The site on the halobacterial output domain-containing protein from an unclassified Streptomyces posed a mixed chemical problem: its exposed valines and leucines lay among histidines, arginines and a glutamate, so a binder had to cover greasy patches without stranding their polar neighbors. All structures and binding outcomes below were computed, not measured.

Target sequence: MSAVETCAASHHARRITKALDGTSDPTPSHVEDALRGLGYLDERIHGVRRSGEKVTFVLDLRVMGGQLCLSGSTTGTRTAIEPYGASVEVDCADVRRRG

Starting minibinder, 89 residues: SDDKIEFLKREIAMIIADMISRAAKAVEKGDDDKEEKIKEKAKRLFKEIVKEAGLEDKEEEKLIERLGEEMINISFKAAVELIKRLRKR

The predicted pose of the binder on its target:
């Protein structure tokens, strides 16, 4: 990942965390709606699902040959965002499962 | 500041790409009202991102917001016109 993508990851993580924190017992639908409300295209939002007490998701933020993906999880009181790179040959979600 | 400018270049590119994708869907449905809303949302999103980037120079911030809005207007108009001309019934 480039320095620009690292900067972008930090910016997006702040926006996402701000939008998701403070929601008691979030549902997958709630998280999807919040991400759409931030302006993410449906095609960039993947794998939104409940995993125990948290909702997990993947955002494909790749543009103009970039590689930036975000892996996210939230309990509503705590949100964790992890950036990673993926080549254009695979979906962001598929790279995560291989790792 | 250079990281902020390069970040904004990346973000406007993504906003425009997504706006065009949404516009293509709206044109397919013949929903002219949705077309204008798509353009307006892209402008609002970019303006928010510029303000959140925290540029130190307020005059530069205003210029970037204005240029971004112009880029969005021009890109939207060109894309919608092209999409409509390429579609056949």
């Amino acid at each position: 990942m480039s320095a620009v993508e690292t900067c972008a990851a930090s910016h997006h993580a702040r926006r996402i965390t701000k939008a998701l924190d403070g929601t008691s017992d979030p549902t997958p639908s709630h998280v999807e709606d919040a991400l759409r409300g931030l302006g993410y295209l449906d095609e960039r939002i993947h794998g939104v699902r409940r995993s125990g007490e948290k909702v997990t998701f993947v955002l494909d933020l790749r543009v103009m040959g970039g590689q930036l993906c975000l892996s996210g999880s939230t309990t509503g009181t705590r949100t964790a965002i992890e950036p990673y790179g993926a080549s254009v040959e695979v979906d962001c979600a598929d790279v995560r499962r291989r790792g | 500041s250079d990281d902020k400018i390069e970040f904004l270049k990346r973000e406007i590119a993504m906003i425009i790409a997504d706006m065009i994708s949404r516009a293509a869907k709206a044109v397919e449905k013949g929903d002219d009202d949705k077309e204008e809303k798509i353009k307006e949302k892209a402008k609002r999103l970019f303006k928010e991102i510029v303000k959140e980037a925290g540029l130190e120079d307020k005059e530069e911030e205003k210029l970037i917001e204005r240029l971004g809005e112009e880029m969005i207007n021009i890109s939207f108009k060109a894309a919608v016109e092209l999409i409509k001309r390429l579609r056949k019934r």

Binder helix 1 supplied most of the starting interface, running from the target's N-terminal helix (Val4 to His12), past its Leu61–Met64 loop, to its Leu41, Glu43 and Arg44. Binder helix 2 offered glutamates to target Arg15. Each mutant carried swaps in the best binder so far, the incumbent.

Predicted affinity for the p.Arg10Asp, p.Arg22Ile, p.Glu52Ser mutant went down sharply. Binder Arg10 had hydrogen-bonded to the backbone of target Leu61, binder Arg22 had rested on target Leu41, and binder Glu52 had paired with target Arg15. No reliable pose emerged, and the lost polar groups were only a plausible cause.

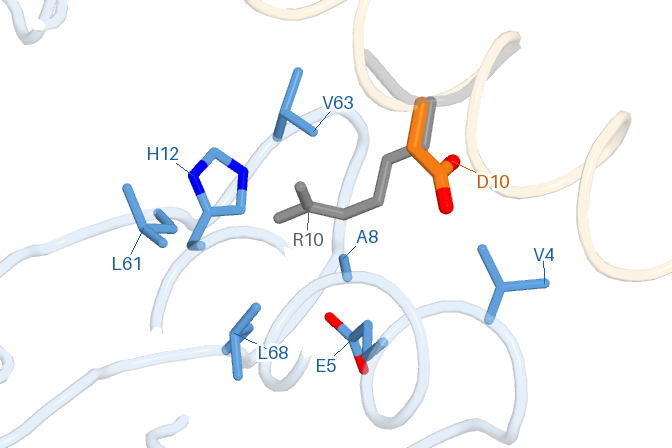
The p.Arg10Asp swap overlaid on the earlier pose, with the old side chain gray, the new one orange and target residues, including Val4, Ala8 and Leu61, blue. Only one of the repeated predictions is pictured each time, with dashes for its possible hydrogen bonds; the discussion ignores those that don't recur across predictions.

The binder with p.Met14Leu and p.Glu56Lys was predicted to underperform the incumbent badly. Met14, in helix 1, had nestled against target Arg44, Leu61 and Val63, while the binder's loop residue Glu56 had no regular partner. Branched leucine may have fitted less well than flexible methionine, but the modelled complex was too uncertain to tell.

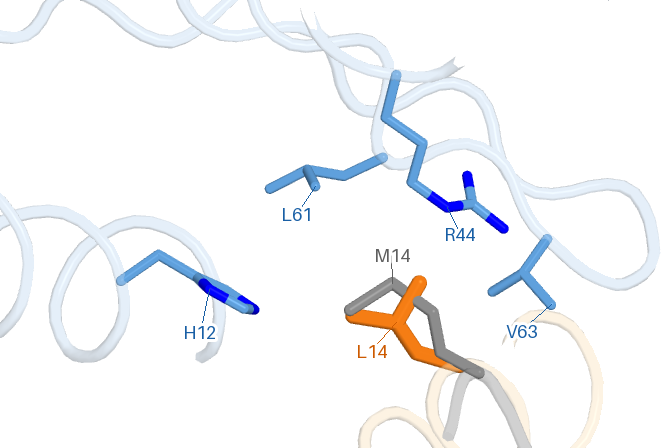
The p.Met14Leu swap beside target Arg44, Leu61 and Val63.

Following p.Glu11Arg and p.Leu45Gln, the modelled complex showed severely impaired binding and no dependable arrangement. Binder Glu11 had hydrogen-bonded to target His12, whereas Leu45 on helix 2 had only grazed target Arg15 and Leu38. A positive charge probably suited this histidine- and arginine-bearing surface poorly.

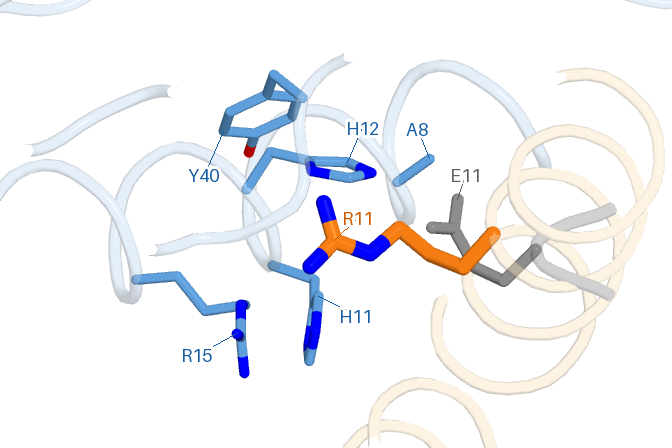
The p.Glu11Arg swap overlaid on the earlier pose, near target His11, His12 and Arg15.

Following p.Arg10Tyr and p.Ala13Leu, predicted binding was reduced. The tyrosine kept arginine's contacts with target Val4, Ala8 and the Leu61 backbone, and traded target Val63 for Glu5 and Leu68. Binder Ala13 had sat against target Met64; the leucine merely brushed target Val63. Keeping the backbone hydrogen bond was evidently not enough, though either swap could have been responsible.

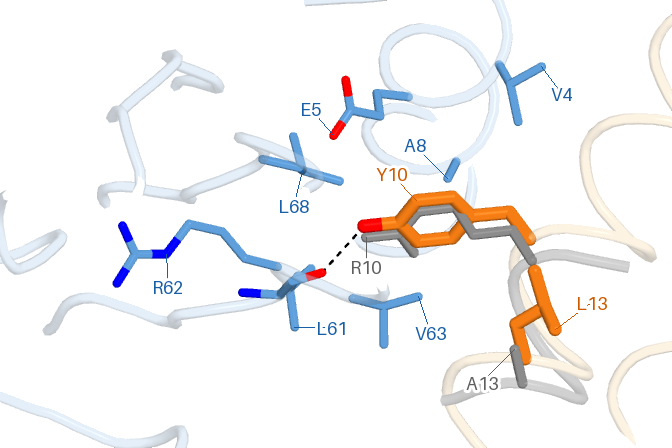
The p.Arg10Tyr and p.Ala13Leu swaps among target Val4, Ala8, Leu61 and Val63.

Where p.Arg10Tyr, p.Leu45Ala and p.Glu52Ala were made, computed affinity fell steeply, and the binder could not be placed with confidence. The same tyrosine had previously allowed a pose, so suspicion fell on the helix 2 alanines, particularly the removal of binder Glu52's salt bridge to target Arg15.

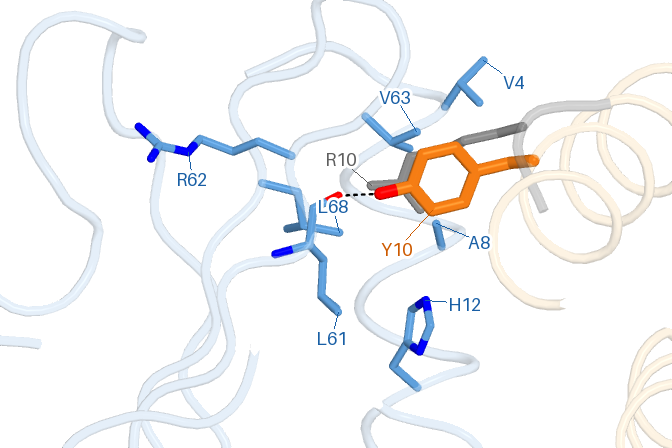
The p.Arg10Tyr swap with target Val4, Ala8, Leu61 and Leu68.

With p.Glu11Asp and p.Asp18Asn, predicted binding came out far weaker than for the incumbent. One swap shortened the side chain reaching target His12, and the other neutralized the partner of target Arg44. Reach, charge or both may have mattered; no trustworthy pose was available to separate them.

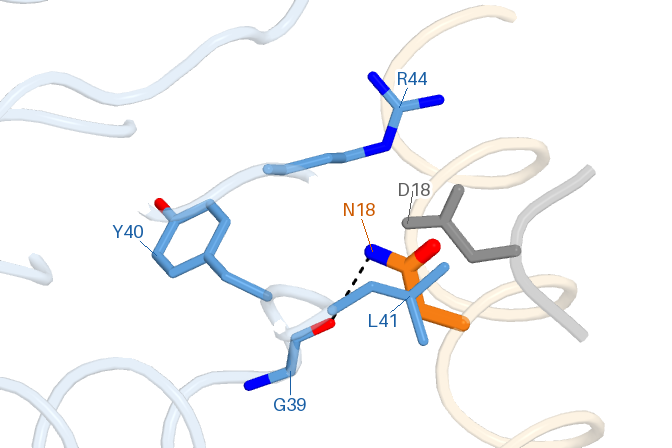
The p.Asp18Asn swap near target Leu41 and Arg44.

Predicted affinity for the p.Ile49Phe mutant dropped a long way. Ile49, on binder helix 2, had only skimmed target His11, yet this swap alone left the docking unresolved. The larger ring may have crowded the interface or disturbed the binder's own helix packing.

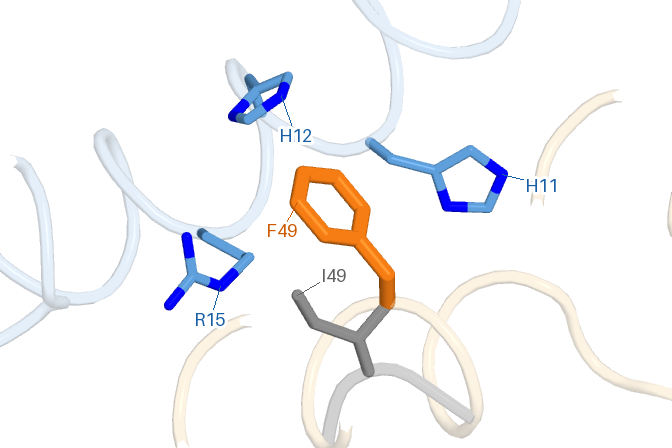
The p.Ile49Phe swap beside target His11, His12 and Arg15.

The binder with p.Ala13Met, p.Asp18Trp and p.Arg22Tyr fell far short of the incumbent in computed binding. Binder Ala13 had touched target Met64, and binder Asp18 and Arg22 had flanked target Leu41. Added bulk and loss of the salt bridge to target Arg44 were both possible causes, but the new contacts could not be read.

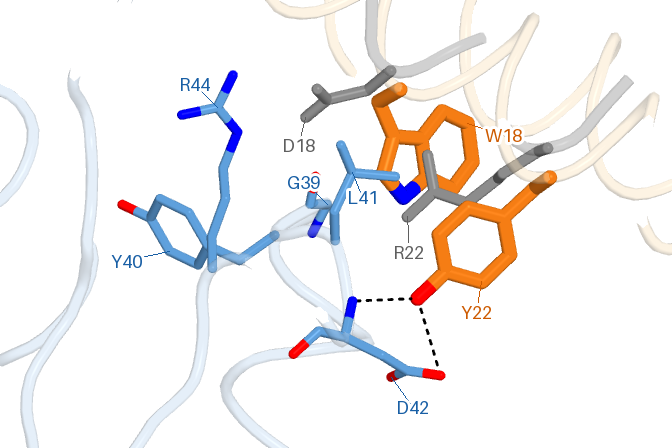
The p.Arg22Tyr and p.Asp18Trp swaps around target Tyr40, Leu41 and Arg44.

Following p.Phe7Glu, p.Glu48Phe and p.Ile49Thr, the complex showed greatly impaired predicted binding, with no settled geometry. Binder Phe7 had covered target Cys7, Ala8 and His11, binder Glu48 had paired with target Arg15, and binder Ile49 had lain at the margin. Putting charge on a packing surface and a ring in place of a salt bridge probably mismatched both spots.

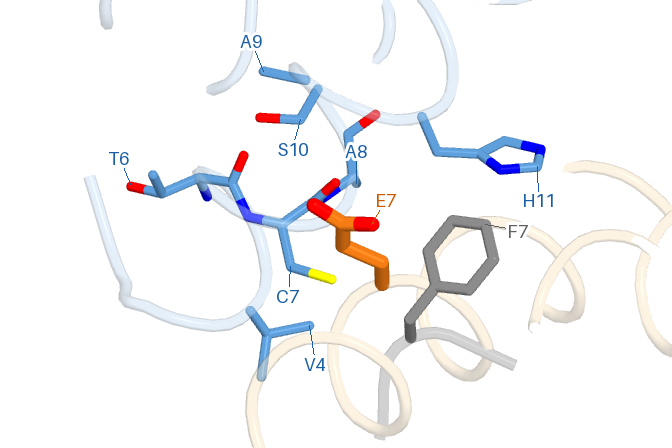
The p.Phe7Glu swap overlaid on the earlier pose, by target Cys7, Ala8 and His11.

After p.Met14Phe and p.Ile49His, modelled binding was reduced. Phenylalanine retained methionine's target partners, Arg44, Leu61 and Val63, and added Tyr40, while the faint contact of binder position 49 moved from target His11 to Arg15. These contacts did not explain the decline.

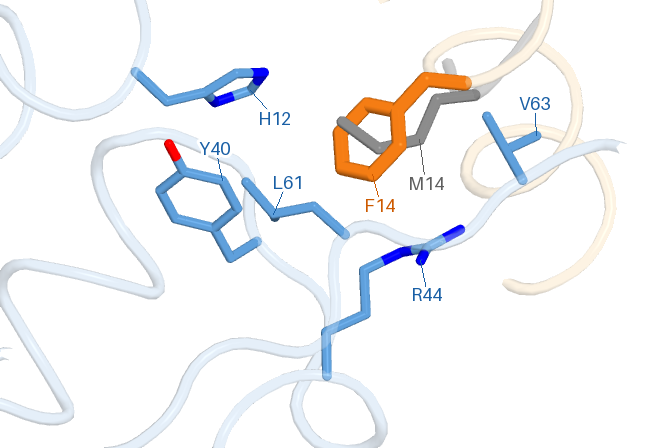
The p.Met14Phe swap among target Tyr40, Arg44, Leu61 and Val63.

Where p.Arg10Gln, p.Glu11Tyr and p.Glu52Pro were made, expected affinity plunged. The replaced side chains had made polar links to the target's Leu61 backbone, His12 and Arg15, respectively, and proline may also have distorted binder helix 2. No credible pose remained.

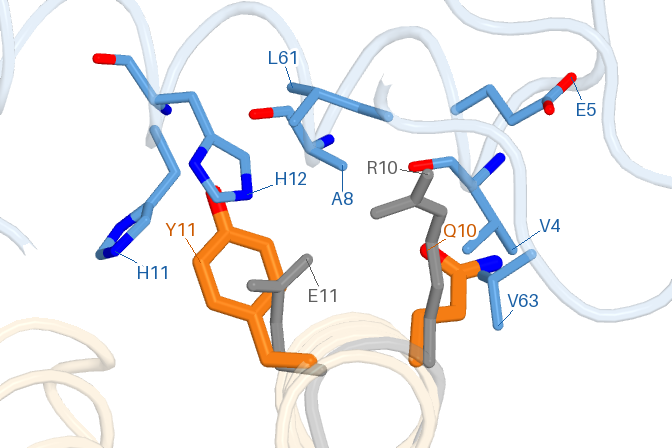
The p.Arg10Gln and p.Glu11Tyr swaps overlaid on the earlier pose, near target Ala8, His12 and Leu61.

With p.Lys41Arg, predicted binding came out stronger than for the incumbent. Lys41, on binder helix 2, had made no lasting contact, but arginine hydrogen-bonded to the backbone of target Arg36. Its longer reach and multiple donors probably suited an exposed carbonyl. This mutant became the incumbent.

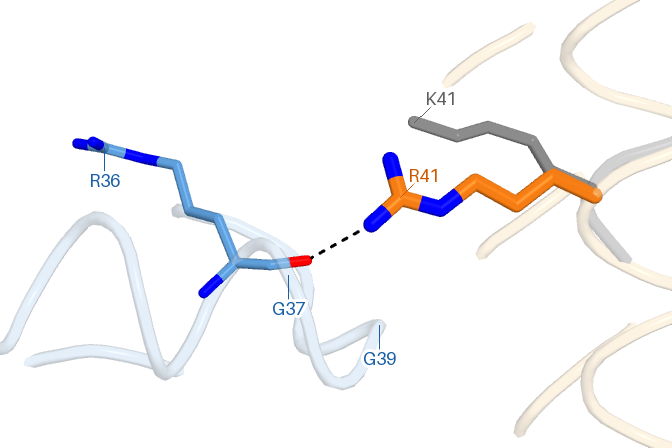
The p.Lys41Arg swap beside target Arg36, Gly37 and Gly39.

Predicted affinity for the p.Asp32Glu, p.Glu65Ile mutant went up, and both swaps were kept. Neither position, in binder helices 2 and 3 respectively, engaged the target steadily before or after. The contacts therefore offered no explanation, although an effect on the binder's own fold was conceivable.

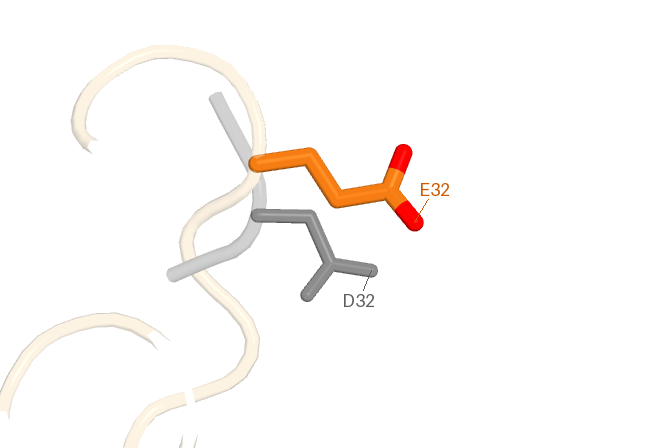
The p.Asp32Glu swap, with no target residue close enough to draw.

The binder with p.Asp3Leu, p.Ala13Gly and p.Ser21Thr was predicted to outbind the incumbent, and replaced it. Near the start of helix 1, Leu3 lay against target Ala3, Val4 and Cys7, where aspartate had found no partner. Binder Thr21 turned serine's glancing touch on target Leu41 into packing. Gly13 gave up the contact with target Met64, and binder Arg41 lost a hydrogen bond to the backbone of target Gly37. The added nonpolar coverage plausibly outweighed those losses, though no swap was tested alone.

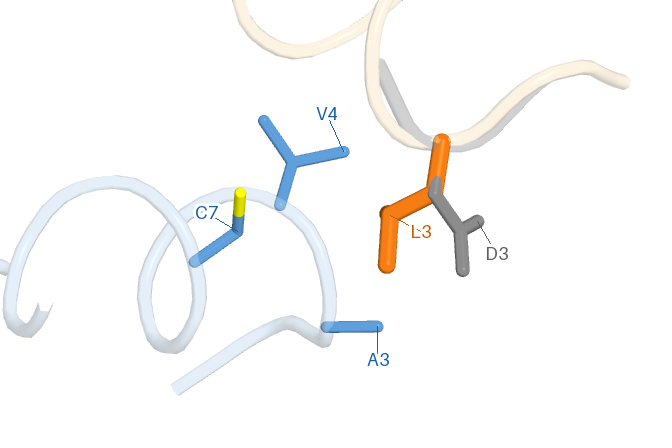
The p.Asp3Leu swap with target Ala3, Val4 and Cys7.

Following p.Glu11Asp and p.Arg41Ala, the modelled complex showed strongly impaired binding. Aspartate still hydrogen-bonded to target His12 but no longer packed against it, and alanine could not bond to the backbone of target Arg36. Renewed contact between binder Glu6 and target Val4 did not compensate. Both mutants containing Asp11 had fared badly, hinting that glutamate's length mattered.

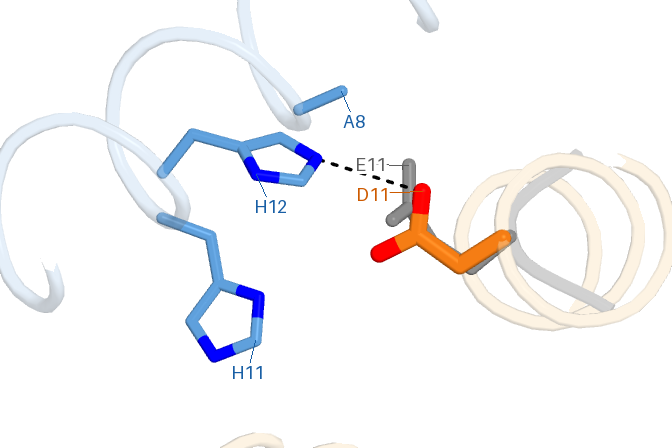
The p.Glu11Asp swap near target Ala8, His11 and His12.

Following p.Arg10Gly and p.Asp18Glu, computed binding was greatly reduced, and the binder's placement became uncertain. Glycine removed a side chain that had spanned target Val4, Ala8, Val63 and the Leu61 backbone, and may have loosened helix 1. Glutamate preserved the charge facing target Arg44 but lengthened its tether. Their separate costs remained unknown.

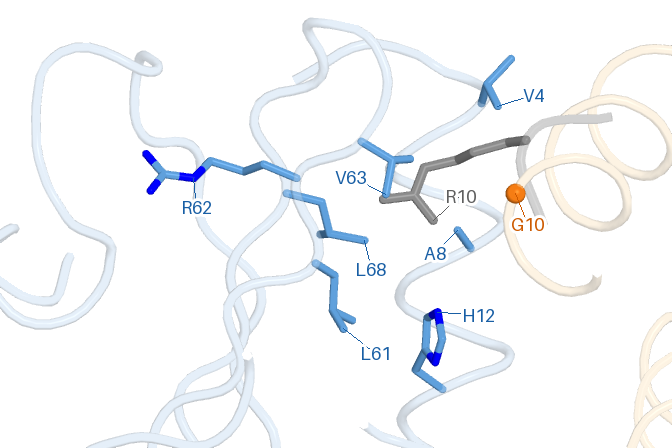
The p.Arg10Gly swap among target Val4, Ala8, Leu61 and Val63.

The best design carried p.Asp3Leu, p.Ala13Gly, p.Ser21Thr, p.Asp32Glu, p.Lys41Arg and p.Glu65Ile. It was predicted to bind far better than the start, with a confidently modelled interface.

Final sequence: SDLKIEFLKREIGMIIADMITRAAKAVEKGDEDKEEKIKERAKRLFKEIVKEAGLEDKEEEKLIIRLGEEMINISFKAAVELIKRLRKR

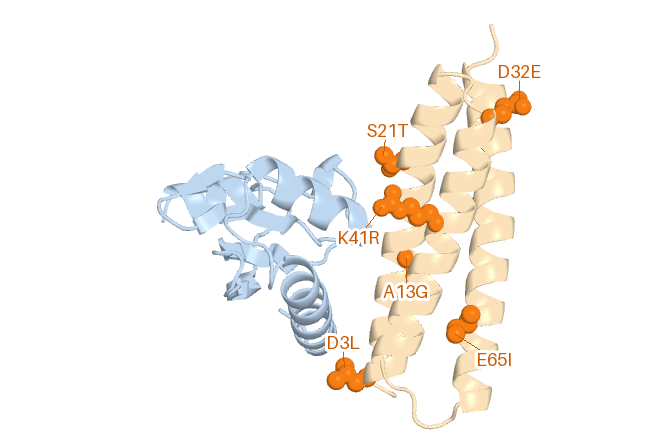
The whole final complex, with the target pale blue, the binder pale orange and side chains that differ from the start as orange spheres.

The predictions favored preserving the center of binder helix 1: aromatic Phe7 over target Cys7, Ala8 and His11; long, hydrogen-bond-donating Arg10 at the target's Leu61 backbone; Glu11 on target His12; flexible Met14 against target Leu61 and Val63; and acidic Asp18 opposite target Arg44. Farther along, binder Arg22 bonded to the backbone of target Gly39 and Tyr40, and binder Lys25 paired with target Glu43. On helix 2, acidic Glu48 and Glu52 met target Arg15, with aliphatic Ile49 against target His11.

Predicted gains accompanied changes around that center: a nonpolar side chain at binder position 3, threonine at 21 and arginine at 41, of which only the arginine was tested alone. The predictions disfavored phenylalanine at binder position 49 and, on the weaker evidence of combined swaps, added bulk at 13, replacement of Phe7, Arg10 or Met14, and changes to the acids facing target His12, Arg15 and Arg44.